A nanobody against a DUF937 domain-containing protein

The starting design was a nanobody (VHH) of 120 residues, and the structure prediction found no settled way for it to sit on its target, a DUF937 domain-containing protein from Hyphomicrobiales. All structures and effects on binding described here were computed, and none was measured in a laboratory.

Target sequence: MNELVSRVAENVGIAPDVAEKAIGMMLGFLQREADDGAVAKMIEAIPGASELVAKFNGEGAGSGGLLGGLMASFGGGVMALGQQLMSQGLGMGEITGLAKETMAVAREHAGDEVVDTVIASVPGLSQFV

Starting nanobody: EVQLVESGGGLVQPGGSLRLSCTTSTSTFSLYNVGWYRQAPGKQRELVASIFTDGTTEYADSMKGRFTISRDNARNTVFLEMNNLTTEDTAVYYCNAFNPDRTGSDADYWGQGTQVTVSS

The predicted pose of the binder on its target:
Amino acid sequence: MNELVSRVAENVGIAPDVAEKAIGMMLGFLQREADDGAVAKMIEAIPGASELVAKFNGEGAGSGGLLGGLMASFGGGVMALGQQLMSQGLGMGEITGLAKETMAVAREHAGDEVVDTVIASVPGLSQFV
Amino acid sequence: EVQLVESGGGLVQPGGSLRLSCTTSTSTFSLYNVGWYRQAPGKQRELVASIFTDGTTEYADSMKGRFTISRDNARNTVFLEMNNLTTEDTAVYYCNAFNPDRTGSDADYWGQGTQVTVSS
């Protein structure tokens, strides 16, 4: 299936459908909170990432989006993302692993400069990656 | 094995204050990101506040301004100061410690929780 989903599921030790939803939630969060230019380049470079964002977020694609509206109702910041991911059954170690592996894949496809810009533009995100 | 012990819970009137403590008996907190969570009856466990190994803090938006997380690494203790409490804050409060250099299901530890009850 999706390389990103497969790597996260395998390396973090979570079910692929859980990984797929969590990655979509994380990428949608980054679209809302990170530097617009850098996050757009990052998502465009990762195979299948834009589809994950569209599938699991209502922002900008699919107005009846699955979890995008719920994330918005908890406010912004990495705390809101963490809360949402925990509501899906993830522990802090799994959330940290998800973040680290997603950024690792992102670096491979979009380069360190783009990914570093995304991370630096979101307060607190560097603590998880 | 890391053991976490929460304390400081209890019964308090609306508008009152409590300070919760989370202490480890087996390791130093300087290696761990620590979070406070709460779970009210019939609700999902929710993140309240986090303090990272570098001292940076984050708060859930609804707690911002009322709750303060801090750490004293010399005493291996993390605190949650809760002010202007309301009945909505009634819950079991848990601390979680995770080592940011580890991932997966065995990367974090939970305490058993301390009850906070806000009642008039």

Residues were numbered sequentially along each chain, rather than by an antibody numbering scheme. Each mutant was made from the best design so far and compared with it, and all mutations were in the nanobody.

1. The mutant carrying E58R in CDR2 with F98D and S105I in CDR3 was predicted to lose affinity for the target. It reversed one charge, replaced an aromatic ring with a carboxylate and made a small polar residue hydrophobic. Neither it nor the starting design was placed reliably, so no contact could account for the loss.

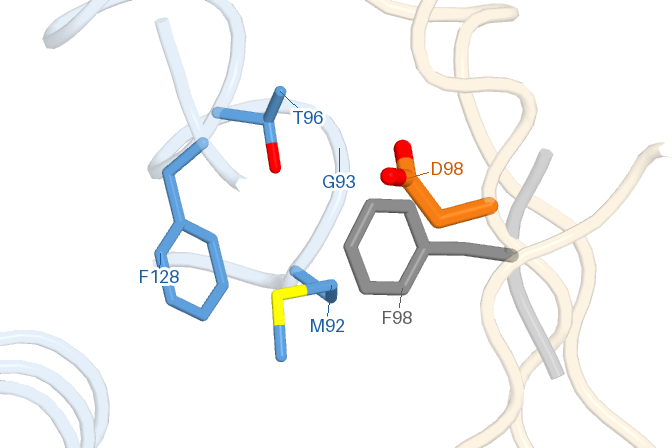
The nanobody's F98D mutation beside target M92, G93, T96 and F128, with the old side chain in gray, the new one in orange and target residues in blue. Only one of the repeated predictions is pictured each time, with dashes for its possible hydrogen bonds; the discussion ignores those that don't recur across predictions.

2. For F52Y in CDR2 with P100K and D108F in CDR3, the computed verdict was a loss. The mutations added a hydroxyl to a ring, exchanged a rigid proline for a flexible lysine and turned an acid into an aromatic residue. The binding mode remained uncertain, leaving their separate effects unknown.

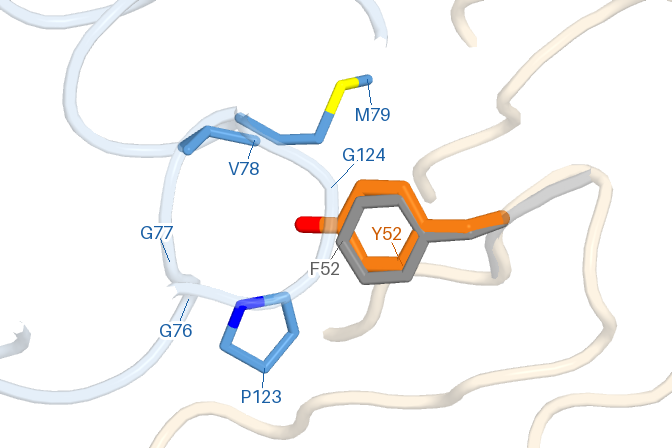
F52Y near target G76 to M79, P123 and G124, with the earlier nanobody laid onto the mutant's pose.

3. In modelled binding, the mutant with Y59H in CDR2 and G104P in CDR3 was impaired. Histidine offered a smaller, more polar ring than tyrosine, and proline restricted a backbone that glycine had left free. Without a dependable pose, neither change could be tied to the interface.

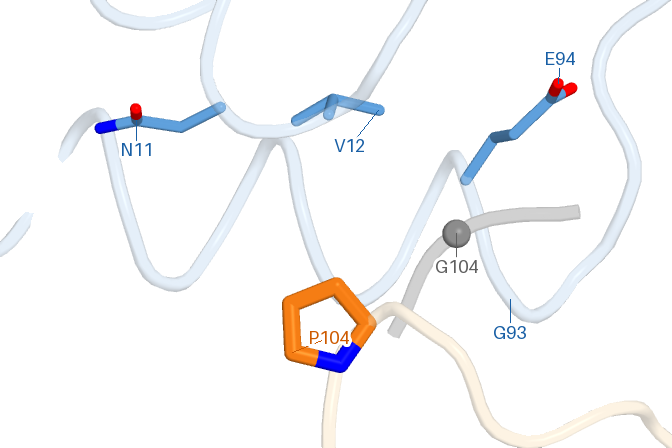
G104P with target N11, V12, G93 and E94.

4. Where P100M and D108Y were made together, predicted affinity slipped. Both put larger, more hydrophobic side chains into CDR3, but the added nonpolar surface did not give the nanobody a defined site on the target.

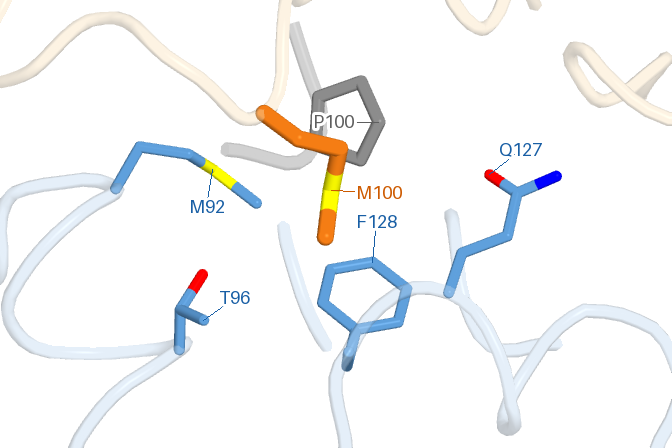
P100M near target M92, T96, Q127 and F128, with the earlier nanobody laid onto the mutant's pose.

5. The prediction for S50A in CDR2 with D108I in CDR3 was that binding went down. The pair removed a hydroxyl and a negative charge, and the complex stayed unresolved. Like phenylalanine and tyrosine, isoleucine at position 108 had been tried only alongside other changes, so it could not be blamed alone.

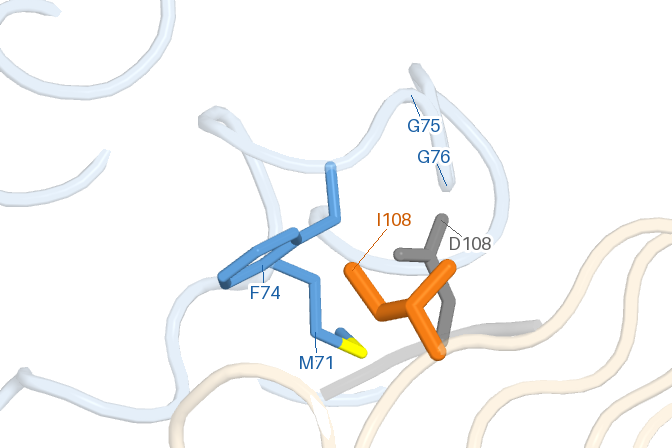
D108I near target M71, F74, G75 and G76, with the earlier nanobody laid onto the mutant's pose.

6. Combining Y59W in CDR2 with N96I and A107R in CDR3 was expected to cost affinity. The mutant gained a larger ring, a branched hydrophobic residue and a long positive side chain, yet still had no reliable placement from which to read a cause. The starting design remained the best design so far.

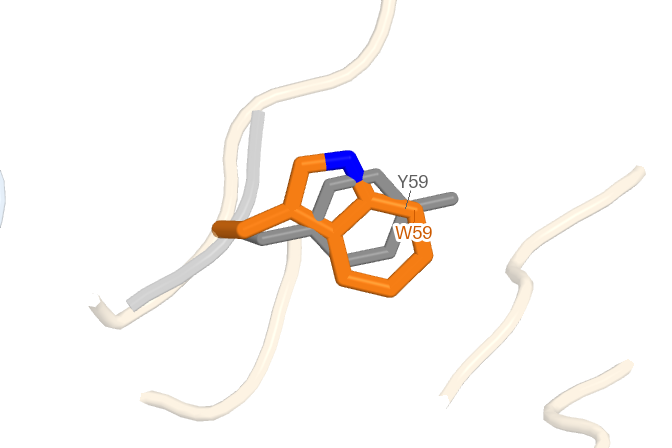
Y59W, with the earlier nanobody laid onto the mutant's pose and no target residue close enough to be drawn.

7. For R102E and S105G, both in CDR3, the computed verdict was a gain. A pose could now be described, in which the nanobody's Y37 lay against target M92, its F98 met target T96, and its D108 formed a hydrogen bond to the backbone of target M92. The mutated residues themselves contributed little directly: E102 made no lasting contact, and G105 only grazed target V12 and E94. The charge reversal or the freer glycine backbone may have helped the loop settle, although the contacts did not show how. Both mutations were carried forward.

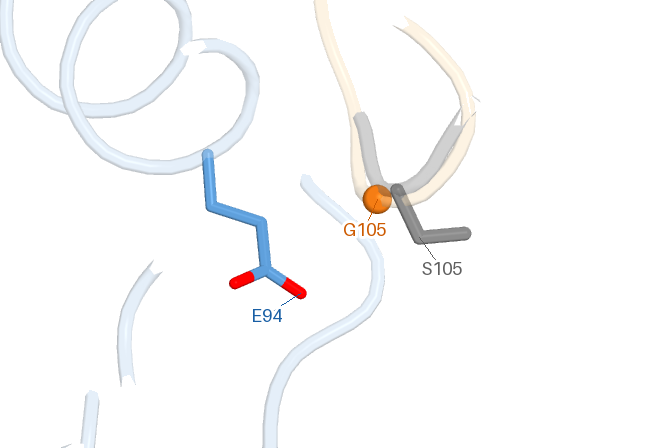
S105G beside target E94.

8. With N33V and V34M in CDR1 and D101R in CDR3, modelled binding was improved. N33 had only brushed target Q127, whereas V33 packed against target M79, a natural pairing of two nonpolar side chains. Positions 34 and 101 had no steady contact with the target before or after.

The pose also shifted. The nanobody's framework residue L47 came to rest on target A80, and its F52 on target V78 and M79, while the contacts just described for Y37, F98 and D108 were lost. A better hydrophobic fit around target M79 was a plausible reason for the gain, but no mutant isolated V33. All three mutations were kept.

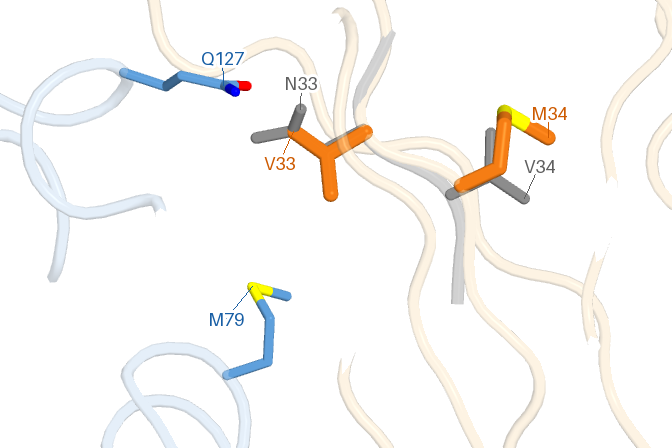
N33V and V34M near target M79 and Q127, with the earlier nanobody laid onto the mutant's pose.

9. Where F98I and E102S were made in CDR3, predicted affinity climbed steeply. I98 packed against target M92 and F128, as F98 had, and S102 skimmed target G93 and T96, as E102 had. Elsewhere, the nanobody's V33 gained contact with target F128, and a hydrogen bond between the backbone of its R45 and target Q83 disappeared.

The more compact isoleucine may have let the hydrophobic surfaces fit together better, while serine removed a charge from the edge of the interface. These modest changes in contact did not fully explain so large a gain, or divide it between the mutations. The mutant became the best design so far.

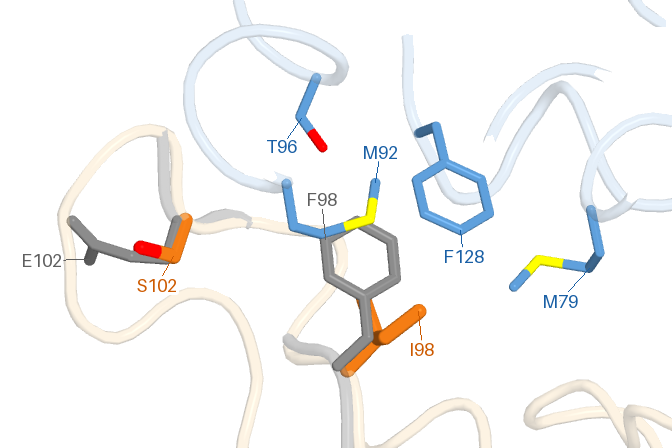
F98I and E102S with target M79, M92, T96 and F128.

10. The call for T56I in CDR2 with A107G in CDR3 was a fall in predicted binding. Position 56 made only glancing contact with target P123 as either residue. A107, however, had packed against target M92, whereas G107 merely brushed M92 and G93, and the nanobody's T103 lost its packing on target T96. Removing the alanine methyl group probably took away a useful nonpolar contact and may have loosened the loop, though T56I could also have contributed. Neither mutation was kept.

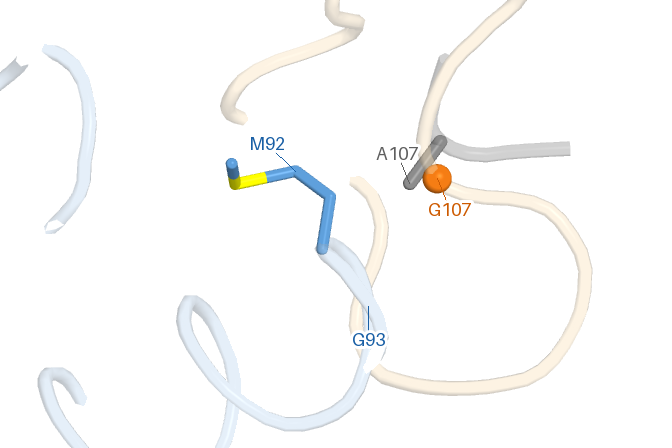
A107G beside target M92 and G93.

11. The CDR3 mutant carrying I98W, S102D and T103K was predicted to lose much of its affinity. W98 retained the contacts of I98 with target M92 and F128, reached target M79 and I95, and formed a hydrogen bond to target T96. The nanobody's N96 also met target M92. D102 stayed at the margin, and K103 lay against target T96, G97 and K100, as T103 had.

Against these additions, the nanobody's E58 lost its hydrogen bond to the backbone of target G77, and its A107 came away from target M92. The bulky tryptophan may have displaced neighbouring parts of the interface, and the new lysine may have been repelled by target K100. A wider reach at one position had not made a better design, and the mutant was set aside.

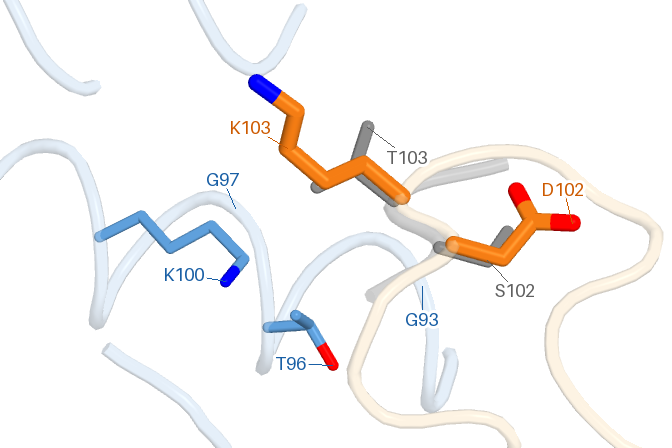
T103K and S102D with target G93, T96, G97 and K100.

12. For F52W in CDR2 with G104P and A107Y in CDR3, the computed verdict was a heavy loss. Beforehand, F52 had nestled among target V78, M79, G124, Q127 and F128, A107 had rested on target M92, and G104 had lightly touched target G93. The mutant could no longer be placed with confidence. Enlarging two packed side chains while stiffening the loop may have exceeded what the site could accommodate, but the individual effects could not be separated.

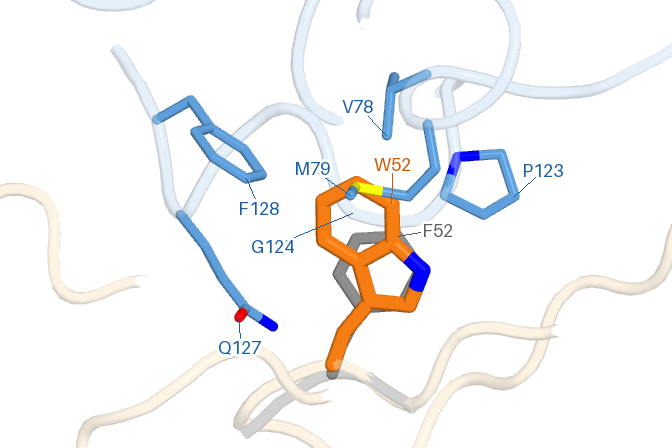
F52W among target V78, M79, P123, G124, Q127 and F128, with the mutant laid onto the earlier design's pose.

13. With S50K in CDR2 and P100R and D108E in CDR3, modelled binding was severely impaired. In the best design so far, S50 lay against target M79, P100 against target Q127 and F128, and D108 against target M92. The mutant had no dependable pose. Lysine and arginine had brought long, charged side chains to largely nonpolar surfaces, which offered a likely explanation, and the loss of proline may also have changed the shape of CDR3.

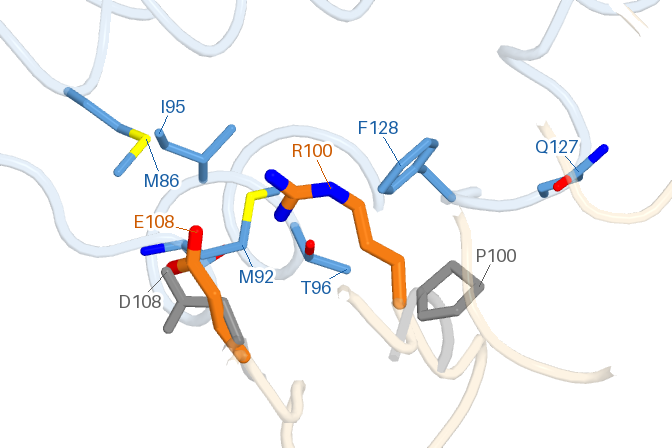
P100R and D108E near target M86, M92, I95, T96, Q127 and F128, with the mutant laid onto the earlier design's pose.

14. Where I98F and R101D restored two starting residues in CDR3, predicted affinity dropped sharply. F98 packed against target M92 and F128 just as I98 had, and position 101 had no steady contact with either charge. The hydrogen bond from the nanobody's R45 backbone to target Q83 returned. The result agreed with a preference for isoleucine over aromatic residues at position 98, but an indirect effect of the charge at position 101 was also possible. The contacts did not settle the question, and I98 and R101 were retained.

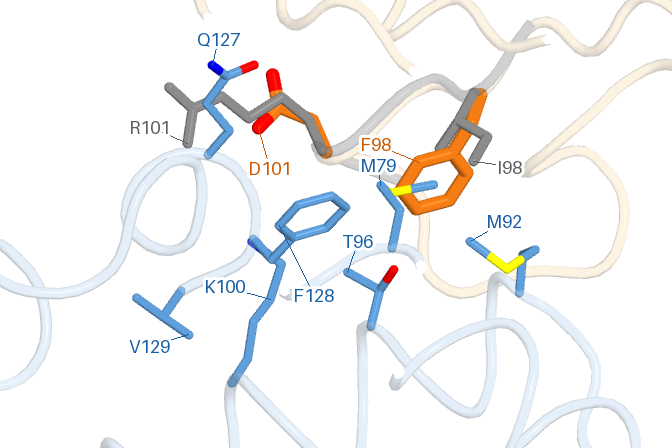
I98F and R101D with target M79, M92, T96, K100 and Q127 to V129.

15. The prediction for S102A, G104K and D108E, all in CDR3, was that binding declined. A102 still brushed target G93 and T96, K104 still grazed target G93, and E108 packed against target M92 as the shorter aspartate had. Contacts therefore did not explain the loss. Replacing glycine may have restricted the loop, or the longer acid may have fitted less well, and the mutant was not taken further.

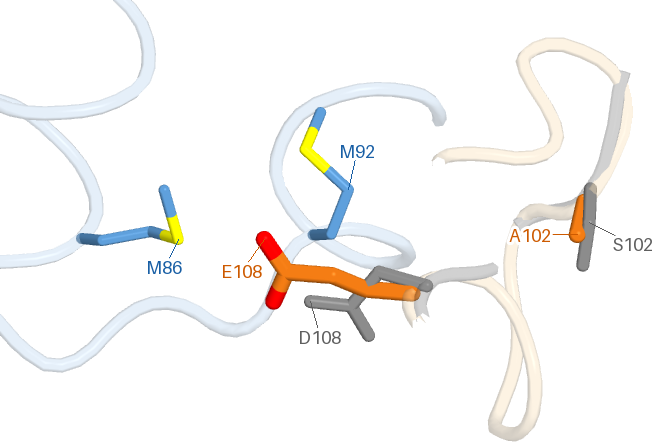
D108E and S102A with target M86 and M92.

16. The mutant with S50N and T53I in CDR2 and A107S in CDR3 was expected to suffer a large loss of affinity. N50 and S107 kept the packing of their predecessors on target M79 and M92, respectively. I53 preserved the backbone hydrogen bond and packing with target Q127, but lacked the hydroxyl through which T53 had also bonded to that residue. The nanobody's R45 backbone again bonded to target Q83, without rescuing the design. The missing threonine bond was the clearest candidate cause, although setting a larger amide and a new hydroxyl against methionines may also have been costly.

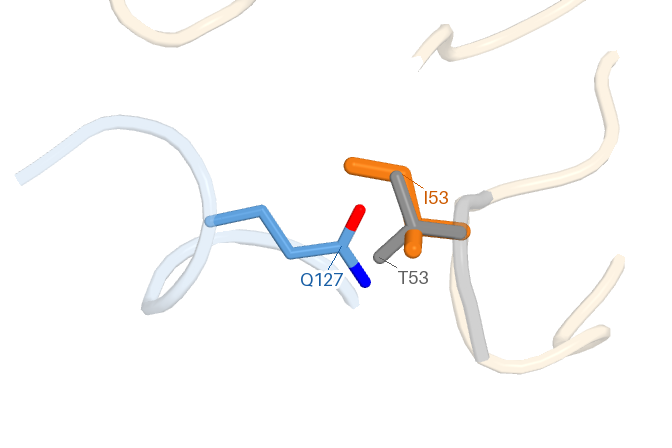
T53I beside target Q127.

The best design overall was mutant 9, which differed from the start by N33V, V34M, F98I, D101R, R102S and S105G. Its predicted binding was far better than that of the starting design, and its interface was modelled with confidence.

Final nanobody: EVQLVESGGGLVQPGGSLRLSCTTSTSTFSLYVMGWYRQAPGKQRELVASIFTDGTTEYADSMKGRFTISRDNARNTVFLEMNNLTTEDTAVYYCNAINPRSTGGDADYWGQGTQVTVSS

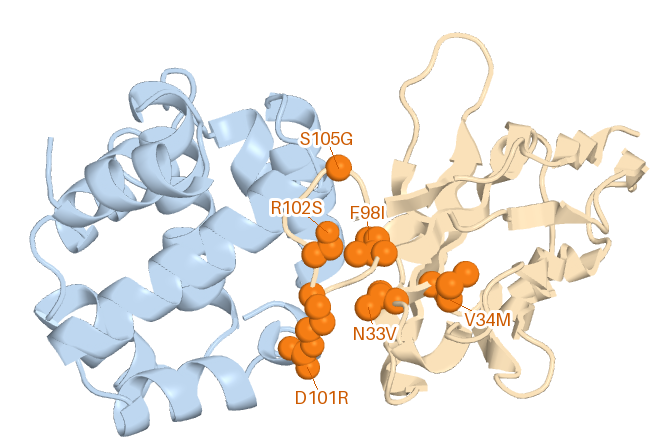
The whole final complex, with the target in pale blue, the nanobody in pale orange and the side chains that differ from the start as orange spheres.

Taken together, the predictions favored a binder that covered the target's hydrophobic M79, M92 and F128 with closely fitting side chains. In the nanobody, V33 lay on M79 and F128, while I98 lay on M92 and F128. F52 supplied an aromatic ring spanning target V78, M79 and the region around Q127. Nanobody L47 and the small S50 added packing on target M79, P100 on target Q127 and F128, and A107 and D108 on target M92. The short, uncharged T103 rested along the target helix bearing T96, G97 and K100.

Polar groups anchored the edges of this patch. The nanobody's E58 accepted hydrogen bonds from the target backbone between G77 and A80, an arrangement well suited to a carboxylate. Its T53 held target Q127 through both backbone and hydroxyl, and its L47 backbone bonded to target Q83.

The predictions disfavored mutants with aromatic residues in place of I98, larger rings at positions 52 and 107, long positive side chains at 50, 100 and 103, or replacements for G104. The same held for those that removed the methyl group of A107 or the hydroxyl of T53. Because every mutant combined several changes, these were tendencies inferred from groups of mutations. They pointed to compact nonpolar packing at the centre, with the surrounding hydrogen bonds left intact.